# Side-chain replacements in a minibinder against a LytR/AlgR family response regulator

The target was a LytR/AlgR family response regulator transcription factor from Bacteroidota, possibly a single domain of it.

Target sequence: MEFPVSGNSFVVADAGINNYVGKRSFLVHKRNKYYTVPTDQVAYFYISHEIPVLVTYDRQEYFVNYSLESLQQMLTGRQFYRLNRQYLVSFNAIKEIEHYFARKLLVALTIPTKEKLLVSKEKASSFLKWLENR

Starting minibinder sequence: QEEEDDEEDEDEDELEEDEDYREWLREMIKILKRMIKNPGISPDMKELLRKFLRELERLYRAQ

Folding the sequences together gives this model.
């Protein structure tokens, strides 16, 4: 087929040029094989023992070589939200939002997570507005 | 195992926390009510938000 071509996307972003395209897939490695995981199959990223992990909706986990901060810059802010230092989640993965003591929000995803996903009281309002304005 | 990440509330903020809690609930309720009326939000998300809104309203009335 065609050679892989990494042409720069031509986009006029309103607030952030960095978000105009977003990374579309990840090349990951597992059990001596390489996989291309489309970004729309990613439910969330989290930190496991200091290593970032990509988690798909069918619950496959792949190590990735990007910090969560780098991932935020590579992915569109419309699609992914940094819930806390440990979790970066896809909009489509969010299943339920509940109150949690100390004015935090408890977020449940469509697939299980190792830890409770908490949104601090300072971020609660912006998180809800993100859900609305994406 | 109270090792949550809220060490910043160790001072004398219990009284402030209660008043802040009511205001926080009110703000969240206001946001949720507005979002539920937004036609750009999918029906599944609206149902999620309505469930959450009912919980917050119950908590607010209990204050």
């Amino acid at each position: 087929m065609e050679f892989p071509v990494s042409g720069n996307s031509f986009v006029v972003a309103d607030a952030g040029i960095n978000n105009y395209v977003g990374k579309r897939s990840f090349l990951v490695h597992k059990r001596n094989k390489y996989y291309t995981v489309p970004t729309d199959q990613v439910a969330y990223f989290y930190i496991s023992h200091e290593i970032p992990v990509l988690v798909t909706y069918d619950r496959q986990e792949y190590f990735v070589n990007y910090s969560l901060e780098s991932l935020q810059q590579m992915l569109t802010g419309r699609q992914f939200y940094r819930l806390n230092r440990q979790y970066l989640v896809s909009f489509n993965a969010i299943k339920e939002i509940e109150h949690y003591f100390a004015r935090k929000l408890l977020v449940a995803l469509t697939i299980p997570t190792k830890e409770k996903l908490l949104v601090s009281k300072e971020k609660a309002s912006s998180f809800l507005k993100w859900l609305e304005n994406r | 195992q109270e090792e949550e990440d809220d060490e910043e509330d160790e001072d004398e903020d219990e009284l402030e926390e209660d008043e802040d809690y009511r205001e926080w609930l009110r703000e969240m309720i206001k946001i949720l009510k507005r979002m539920i009326k937004n036609p750009g939000i999918s029906p599944d998300m609206k149902e999620l938000l309505r469930k959450f809104l009912r919980e917050l309203e119950r908590l607010y009335r209990a204050q």

The site on the target comprised strand residues Lys95 to His99, Lys104 and Leu105, loop residues Ile94 and Arg103, and helical residues including Phe91 and a stretch from Lys121 to Glu132. The 63-residue binder met it with two helices and their connecting loop. Every residue numbered above 63 in what follows is the target's, and the rest are the binder's.

All structures and binding outcomes were predicted by computation, and none was measured. Each step altered the best design so far, the incumbent, and was compared with it.

## M28I and G40R

The effect of M28I with G40R on predicted binding was favorable. In the first helix, Met28 had rested on the target's Ala124 and Ser125, whereas Ile28 reached Ala124 and Leu128, plausibly a better hydrophobic match. Loop position 40 had no lasting contact before or after. The binder's Glu55 also ceased to lie near the like-charged Glu98. Neither replacement could be credited alone, and both entered the incumbent.

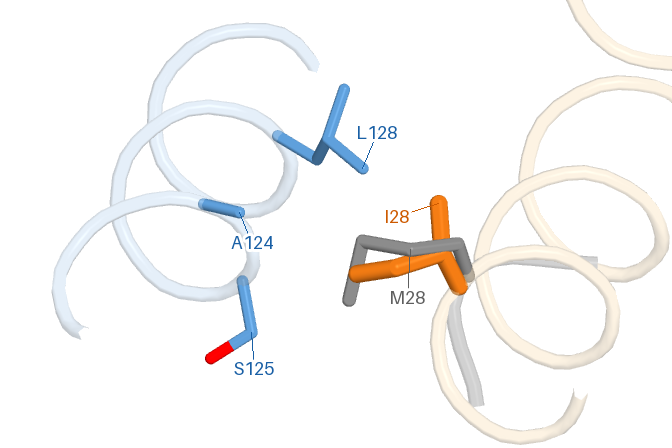
M28I beside target Ala124, Ser125 and Leu128, with the old side chain gray, the new one orange and target residues blue. Only one of the repeated predictions is pictured each time, with dashes for its possible hydrogen bonds; the discussion ignores those that don't recur across predictions.

## D20N, F52N and E55I

The variant with D20N, F52N and E55I was expected to bind far less tightly than the incumbent. It could not be placed reliably on the target. Asp20 had only grazed Arg103, but in the second helix Phe52 had covered Ile97, Glu98, His99 and Leu105, and Glu55 had hydrogen-bonded to the His99 backbone. Polar asparagine probably suited that patch poorly, and isoleucine's side chain cannot hydrogen-bond.

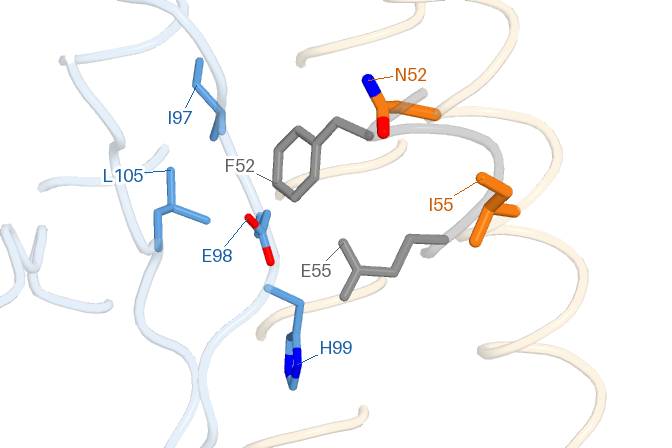
F52N and E55I, superposed on the earlier pose, with target Ile97, Glu98, His99 and Leu105.

## M45I and E55K

Introducing M45I and E55K left a much weaker predicted binder. Again no dependable pose emerged. Met45, in the second helix, had lain against the target's Phe91. Branching close to the backbone there, or charge reversal beside His99, could have been responsible.

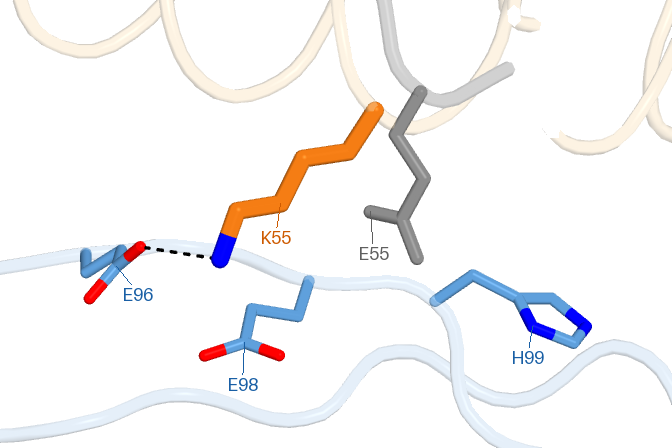
E55K with target Glu96, Glu98 and His99.

## Q1Y and M45I

For Q1Y with M45I, the prediction was much worse binding. Position 1 remained off the interface, and Ile45 still touched Phe91, so the contacts did not explain the loss. Its recurrence with Glu55 intact nevertheless cast suspicion on isoleucine at 45.

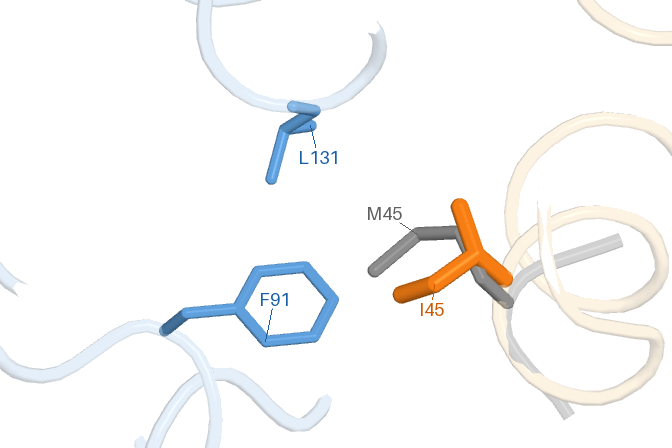
M45I with target Phe91 and Leu131.

## I41L and L56V

I41L with L56V made no appreciable difference to predicted binding. In the loop, Ile41 had leaned on Glu132, while Leu41 merely brushed it and Leu131. The shorter Val56 lost the second helix's Leu56 contact with His99, and Glu55 again approached Glu98. These contacts appeared to have some latitude, but the incumbent was retained.

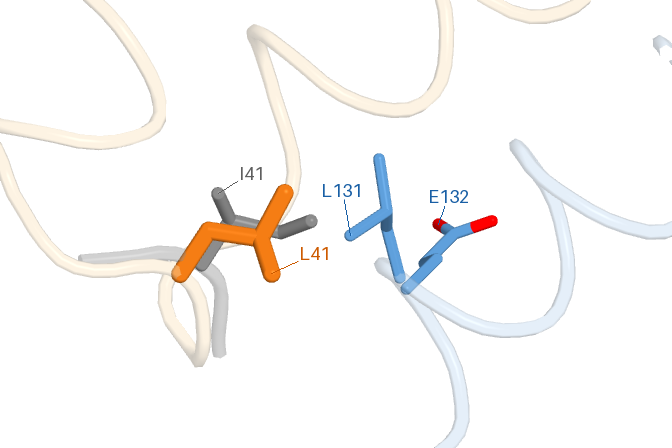
I41L with target Leu131 and Glu132.

## E27S and M35L

The modelled effect of E27S with M35L was unfavorable. In the first helix, position 27 gave up a marginal contact with Ser125, while Leu35 kept methionine's partners, Leu128, Leu131 and Glu132. The binder's Ile31 gained Lys129 and Ile41 lost Glu132, modest shifts that offered no clear cause.

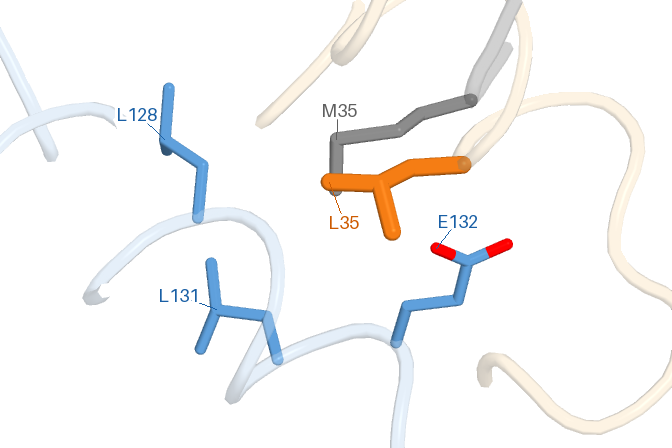
M35L with target Leu128, Leu131 and Glu132.

## E10A and M45L

The E10A and M45L variant was expected to bind about as well as the incumbent, and was not adopted. Position 10 made no steady contact. Leu45 kept Phe91 and added Leu131. Leucine, like methionine, is unbranched at the beta carbon, which may explain why it was tolerated where its isomer isoleucine apparently was not.

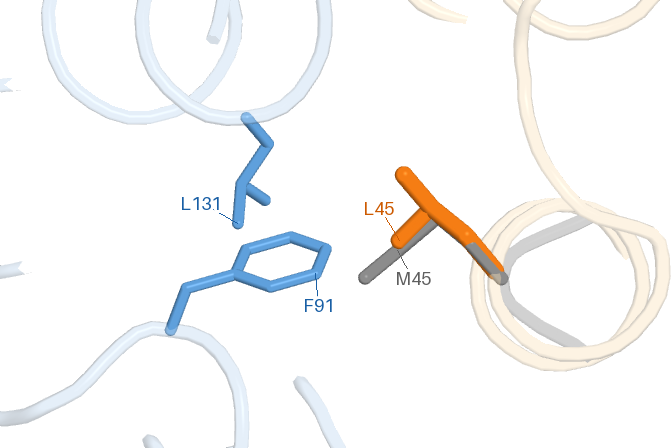
M45L with target Phe91 and Leu131.

## E12L and F52L

Introducing E12L and F52L gave a stronger predicted binder. Position 12 stayed clear of the target. Leu52 preserved the contacts with Ile97, Glu98 and Leu105 but released His99, and the binder's Trp24 gained Lys104. The patch thus seemed to need no aromatic ring, although E12L might have contributed indirectly. Both replacements were carried forward.

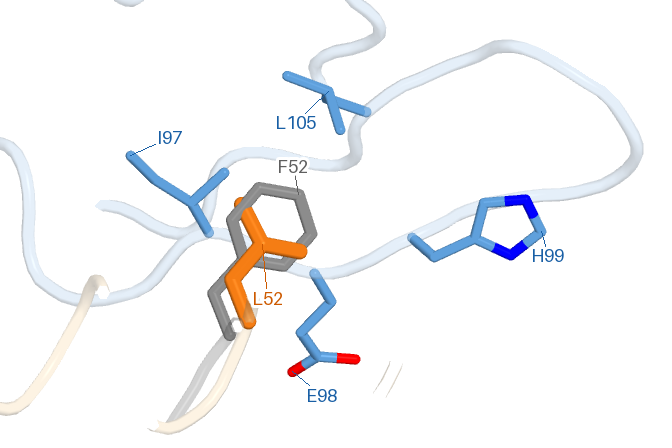
F52L with target Ile97, Glu98, His99 and Leu105.

## E3L and M35L

For E3L with M35L, the prediction was worse binding. Position 3 lay outside the interface. Leu35 held Leu128 and Glu132 but lost Leu131, Ile31 gained Lys129, and Glu55 lost its hydrogen bond to the His99 backbone. Whether those losses caused the decline was uncertain.

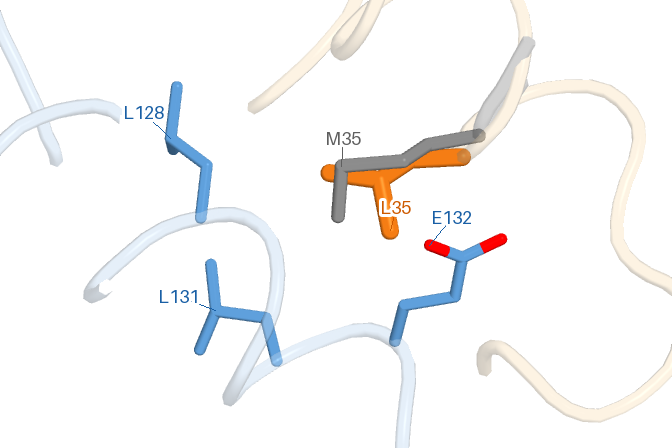
M35L with target Leu128, Leu131 and Glu132.

## L52I and E55D

L52I with E55D was judged far worse in predicted binding. Of leucine's three partners, Ile52 retained only Ile97, and Asp55, one methylene shorter than glutamate, no longer reached His99. Both replacements preserved chemical class, suggesting that shape and reach mattered along the target's strand.

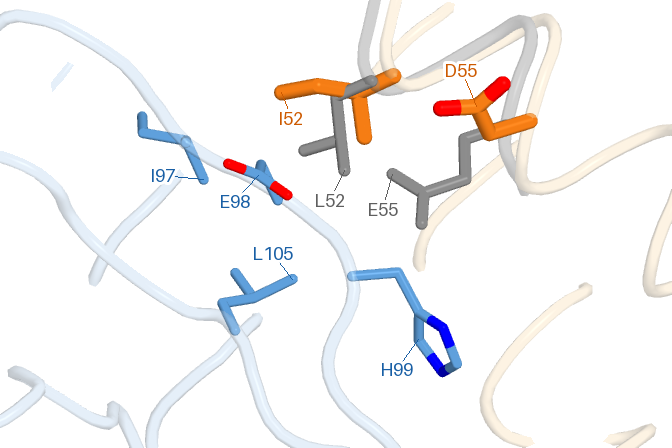
L52I and E55D with target Ile97, Glu98, His99 and Leu105.

## D9E and E10Y

D9E with E10Y had essentially no effect on computed binding. Neither position, early in the first helix, engaged the target steadily before or after, consistent with that result. The incumbent stood.

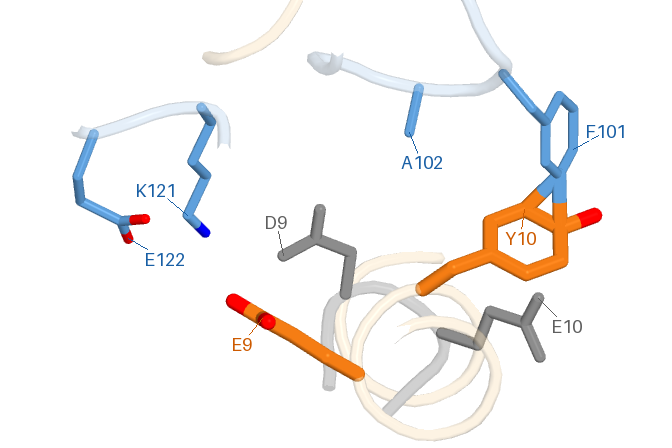
D9E and E10Y, with the old binder superposed on the new pose, and target Phe101, Ala102, Lys121 and Glu122.

## D9E and M35L

The D9E and M35L variant was expected to bind far less tightly than the incumbent. Glu9 made no contact and Leu35 kept all three partners, but the surroundings shifted. The binder's Asn38 moved its hydrogen bond to the Glu132 backbone, Arg34 gained Glu132 and Ile31 gained Lys129, while Ile41 lost Glu132 and Trp24 lost Leu105. Since D9E had been tolerated in the previous step, M35L seemed the likelier cause in this setting.

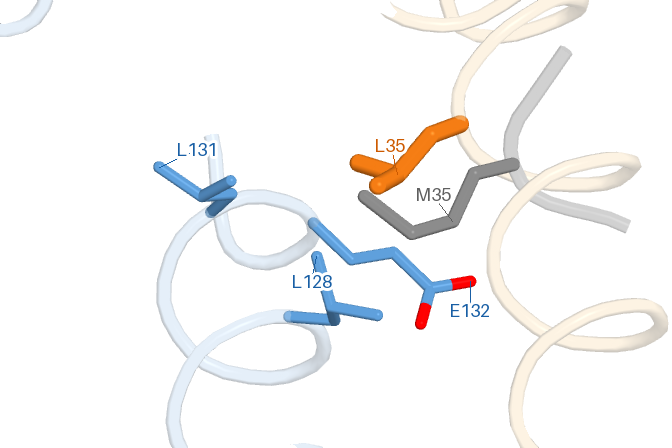
M35L with target Leu128, Leu131 and Glu132.

## D11A, M35L and N38S

Introducing D11A, M35L and N38S produced a stronger predicted binder, and all three entered the incumbent. Position 11 remained off the target, and Leu35 touched Leu128 and Glu132 but not Leu131. In the loop, Ser38 kept asparagine's hydrogen bond to Glu132 and also nestled against it. Arg40 gained Glu132, Ile31 gained Lys129 and Leu52 gained His99, while Leu48 lost Ile97.

Every Leu35 variant that retained Asn38 had fared worse. The smaller serine may have let the loop accommodate leucine, although a role for D11A could not be excluded.

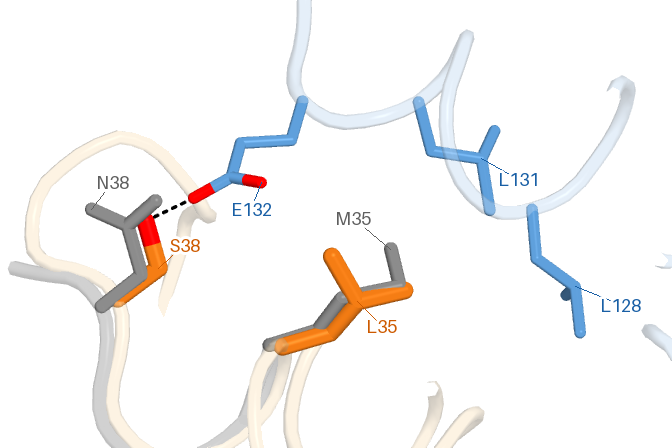
M35L and N38S with target Leu128, Leu131 and Glu132.

## E3L and L48I

For E3L with L48I, the prediction was little change in binding, so neither was kept. Position 3 again made no contact. In the second helix, Ile48 held Glu96 and traded Lys95 for Ile97, apparently an even exchange between aliphatic side chains of equal size.

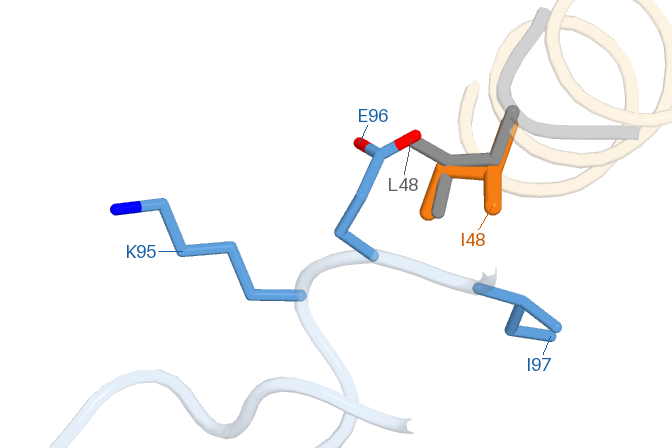
L48I with target Lys95, Glu96 and Ile97.

## L49I and E55V

L49I with E55V was judged far worse in predicted binding. No reliable pose was found. Leu49 had only skimmed Ile97, Leu128 and Leu131, and Glu55 by then only skimmed His99, so lost contacts explained little. Two new beta-branched residues may have destabilized the second helix.

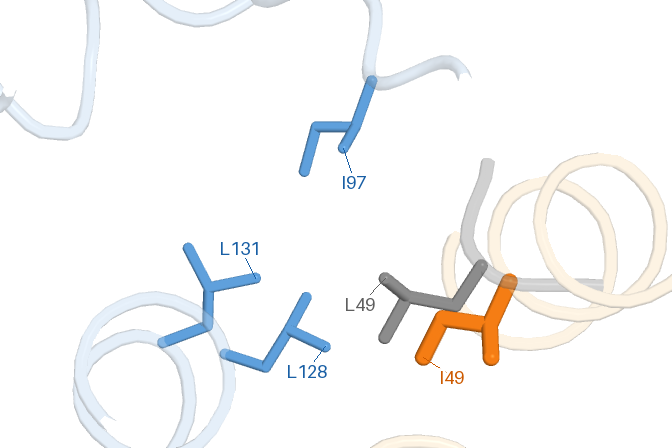
L49I, superposed on the earlier pose, with target Ile97, Leu128 and Leu131.

## E2T and D20A

The effect of E2T with D20A on modelled binding was negligible, and the incumbent remained. Position 2 had no steady partner. Ala20 gave up the salt bridge from Asp20 to the target's Arg103, suggesting that this ion pair contributed little.

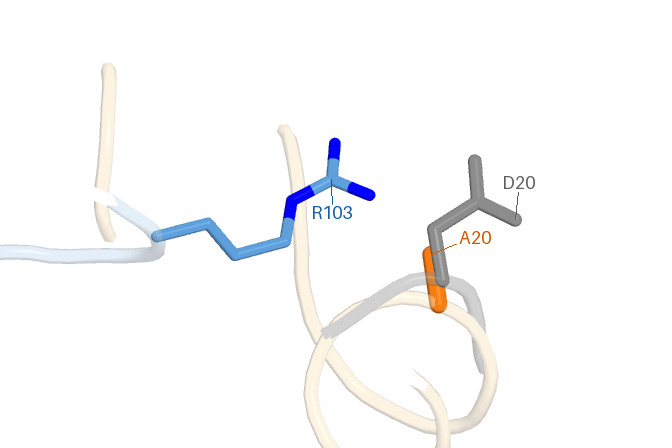
D20A with target Arg103.

## W24D and L48F

The W24D and L48F variant was expected to bind far less tightly. In the first helix, Trp24 had touched His99, Arg103, Lys104, Leu105, Lys121 and Ala124 and hydrogen-bonded to the Lys121 backbone. The small, charged Asp24 only grazed Arg103. Phe48 kept Glu96 but lost Lys95. The hydrogen bonds from Tyr21 to His99 and Ser38 to Glu132 also disappeared, and new contacts, including a salt bridge from Glu27 to Lys129, did not compensate. Removing the indole was a plausible cause, though it was not isolated.

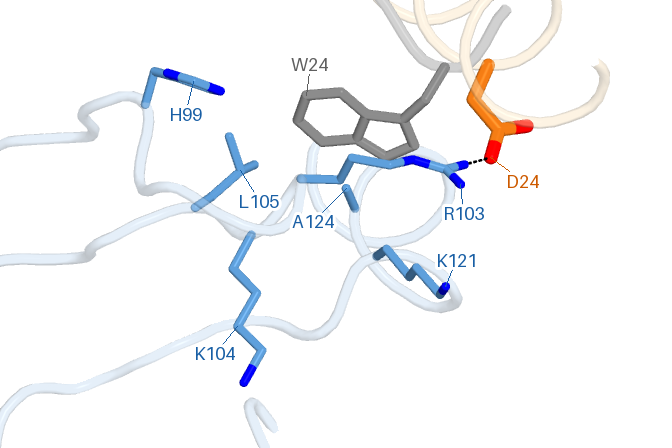
W24D with target His99, Arg103, Lys104, Leu105, Lys121 and Ala124.

## R40Y, M45I and L48F

Introducing R40Y, M45I and L48F left a much weaker predicted binder. Tyr40 lay on Arg134 instead of Glu132. Ile45 left Phe91 and Leu131 and only brushed Ile94 and Lys95, while Phe48 touched Glu96 alone. Glu55 gained a hydrogen bond to His99, but those of Tyr21 and Ser38 were lost, as in the other Phe48 variant. The bulky ring may therefore have shifted the binder.

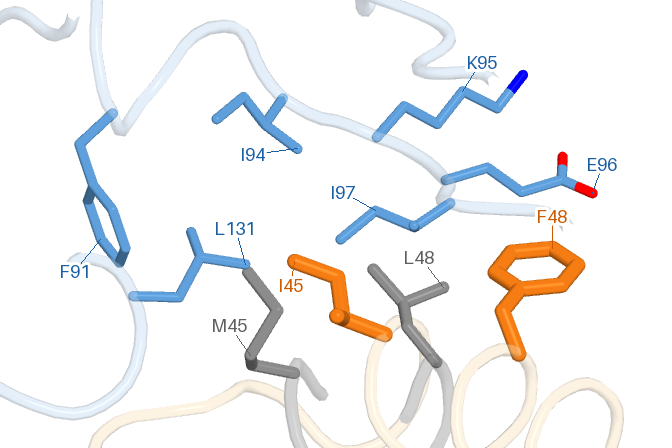
L48F and M45I with target Phe91, Ile94, Lys95, Glu96, Ile97 and Leu131.

## The final design

The best design combined D11A, E12L, M28I, M35L, N38S, G40R and F52L. It had a confidently modelled interface and was predicted to bind far better than the starting design.

Final sequence: QEEEDDEEDEALDELEEDEDYREWLREIIKILKRLIKSPRISPDMKELLRKLLRELERLYRAQ

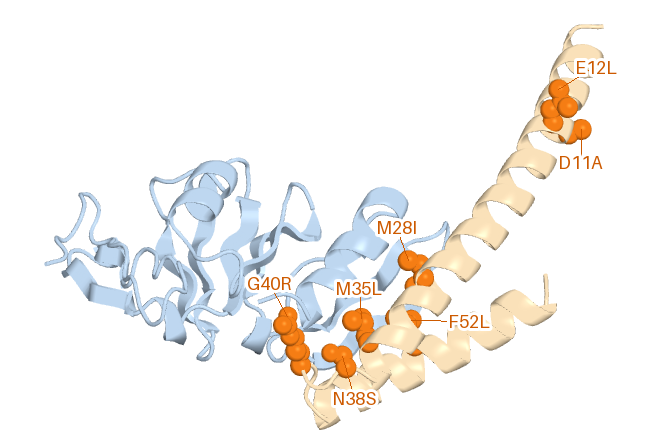
The final complex, with the target pale blue, the binder pale orange and side chains differing from the start as orange spheres.

## What the target asks of a binder

The predictions favored a largely hydrophobic face spanning the target's strands and helix. On the binder's first helix, this meant tryptophan at 24, bridging both, and aliphatic residues at 28, 31, 32 and 35 around Leu128. On the second, it meant methionine or leucine at 45 against Phe91 and Leu131, leucine or isoleucine at 48 beside Glu96, and leucine at 52 over Glu98, His99 and Leu105.

Polar contacts completed the modelled interface, with Tyr21 hydrogen-bonded to His99 and Arg34, Ser38 and Arg40 gathered around Glu132. Leu35 was favored only in the design that also carried Ser38 and Ala11. The Asp20 salt bridge appeared dispensable, and the replacements among the first twelve residues made no steady contacts.

The predictions disfavored isoleucine at 45, phenylalanine at 48, aspartate at 24, asparagine or isoleucine at 52, and every replacement tried for Glu55. Each came paired with other changes, so the warnings that recurred, at 45, 48 and 55, were the best supported.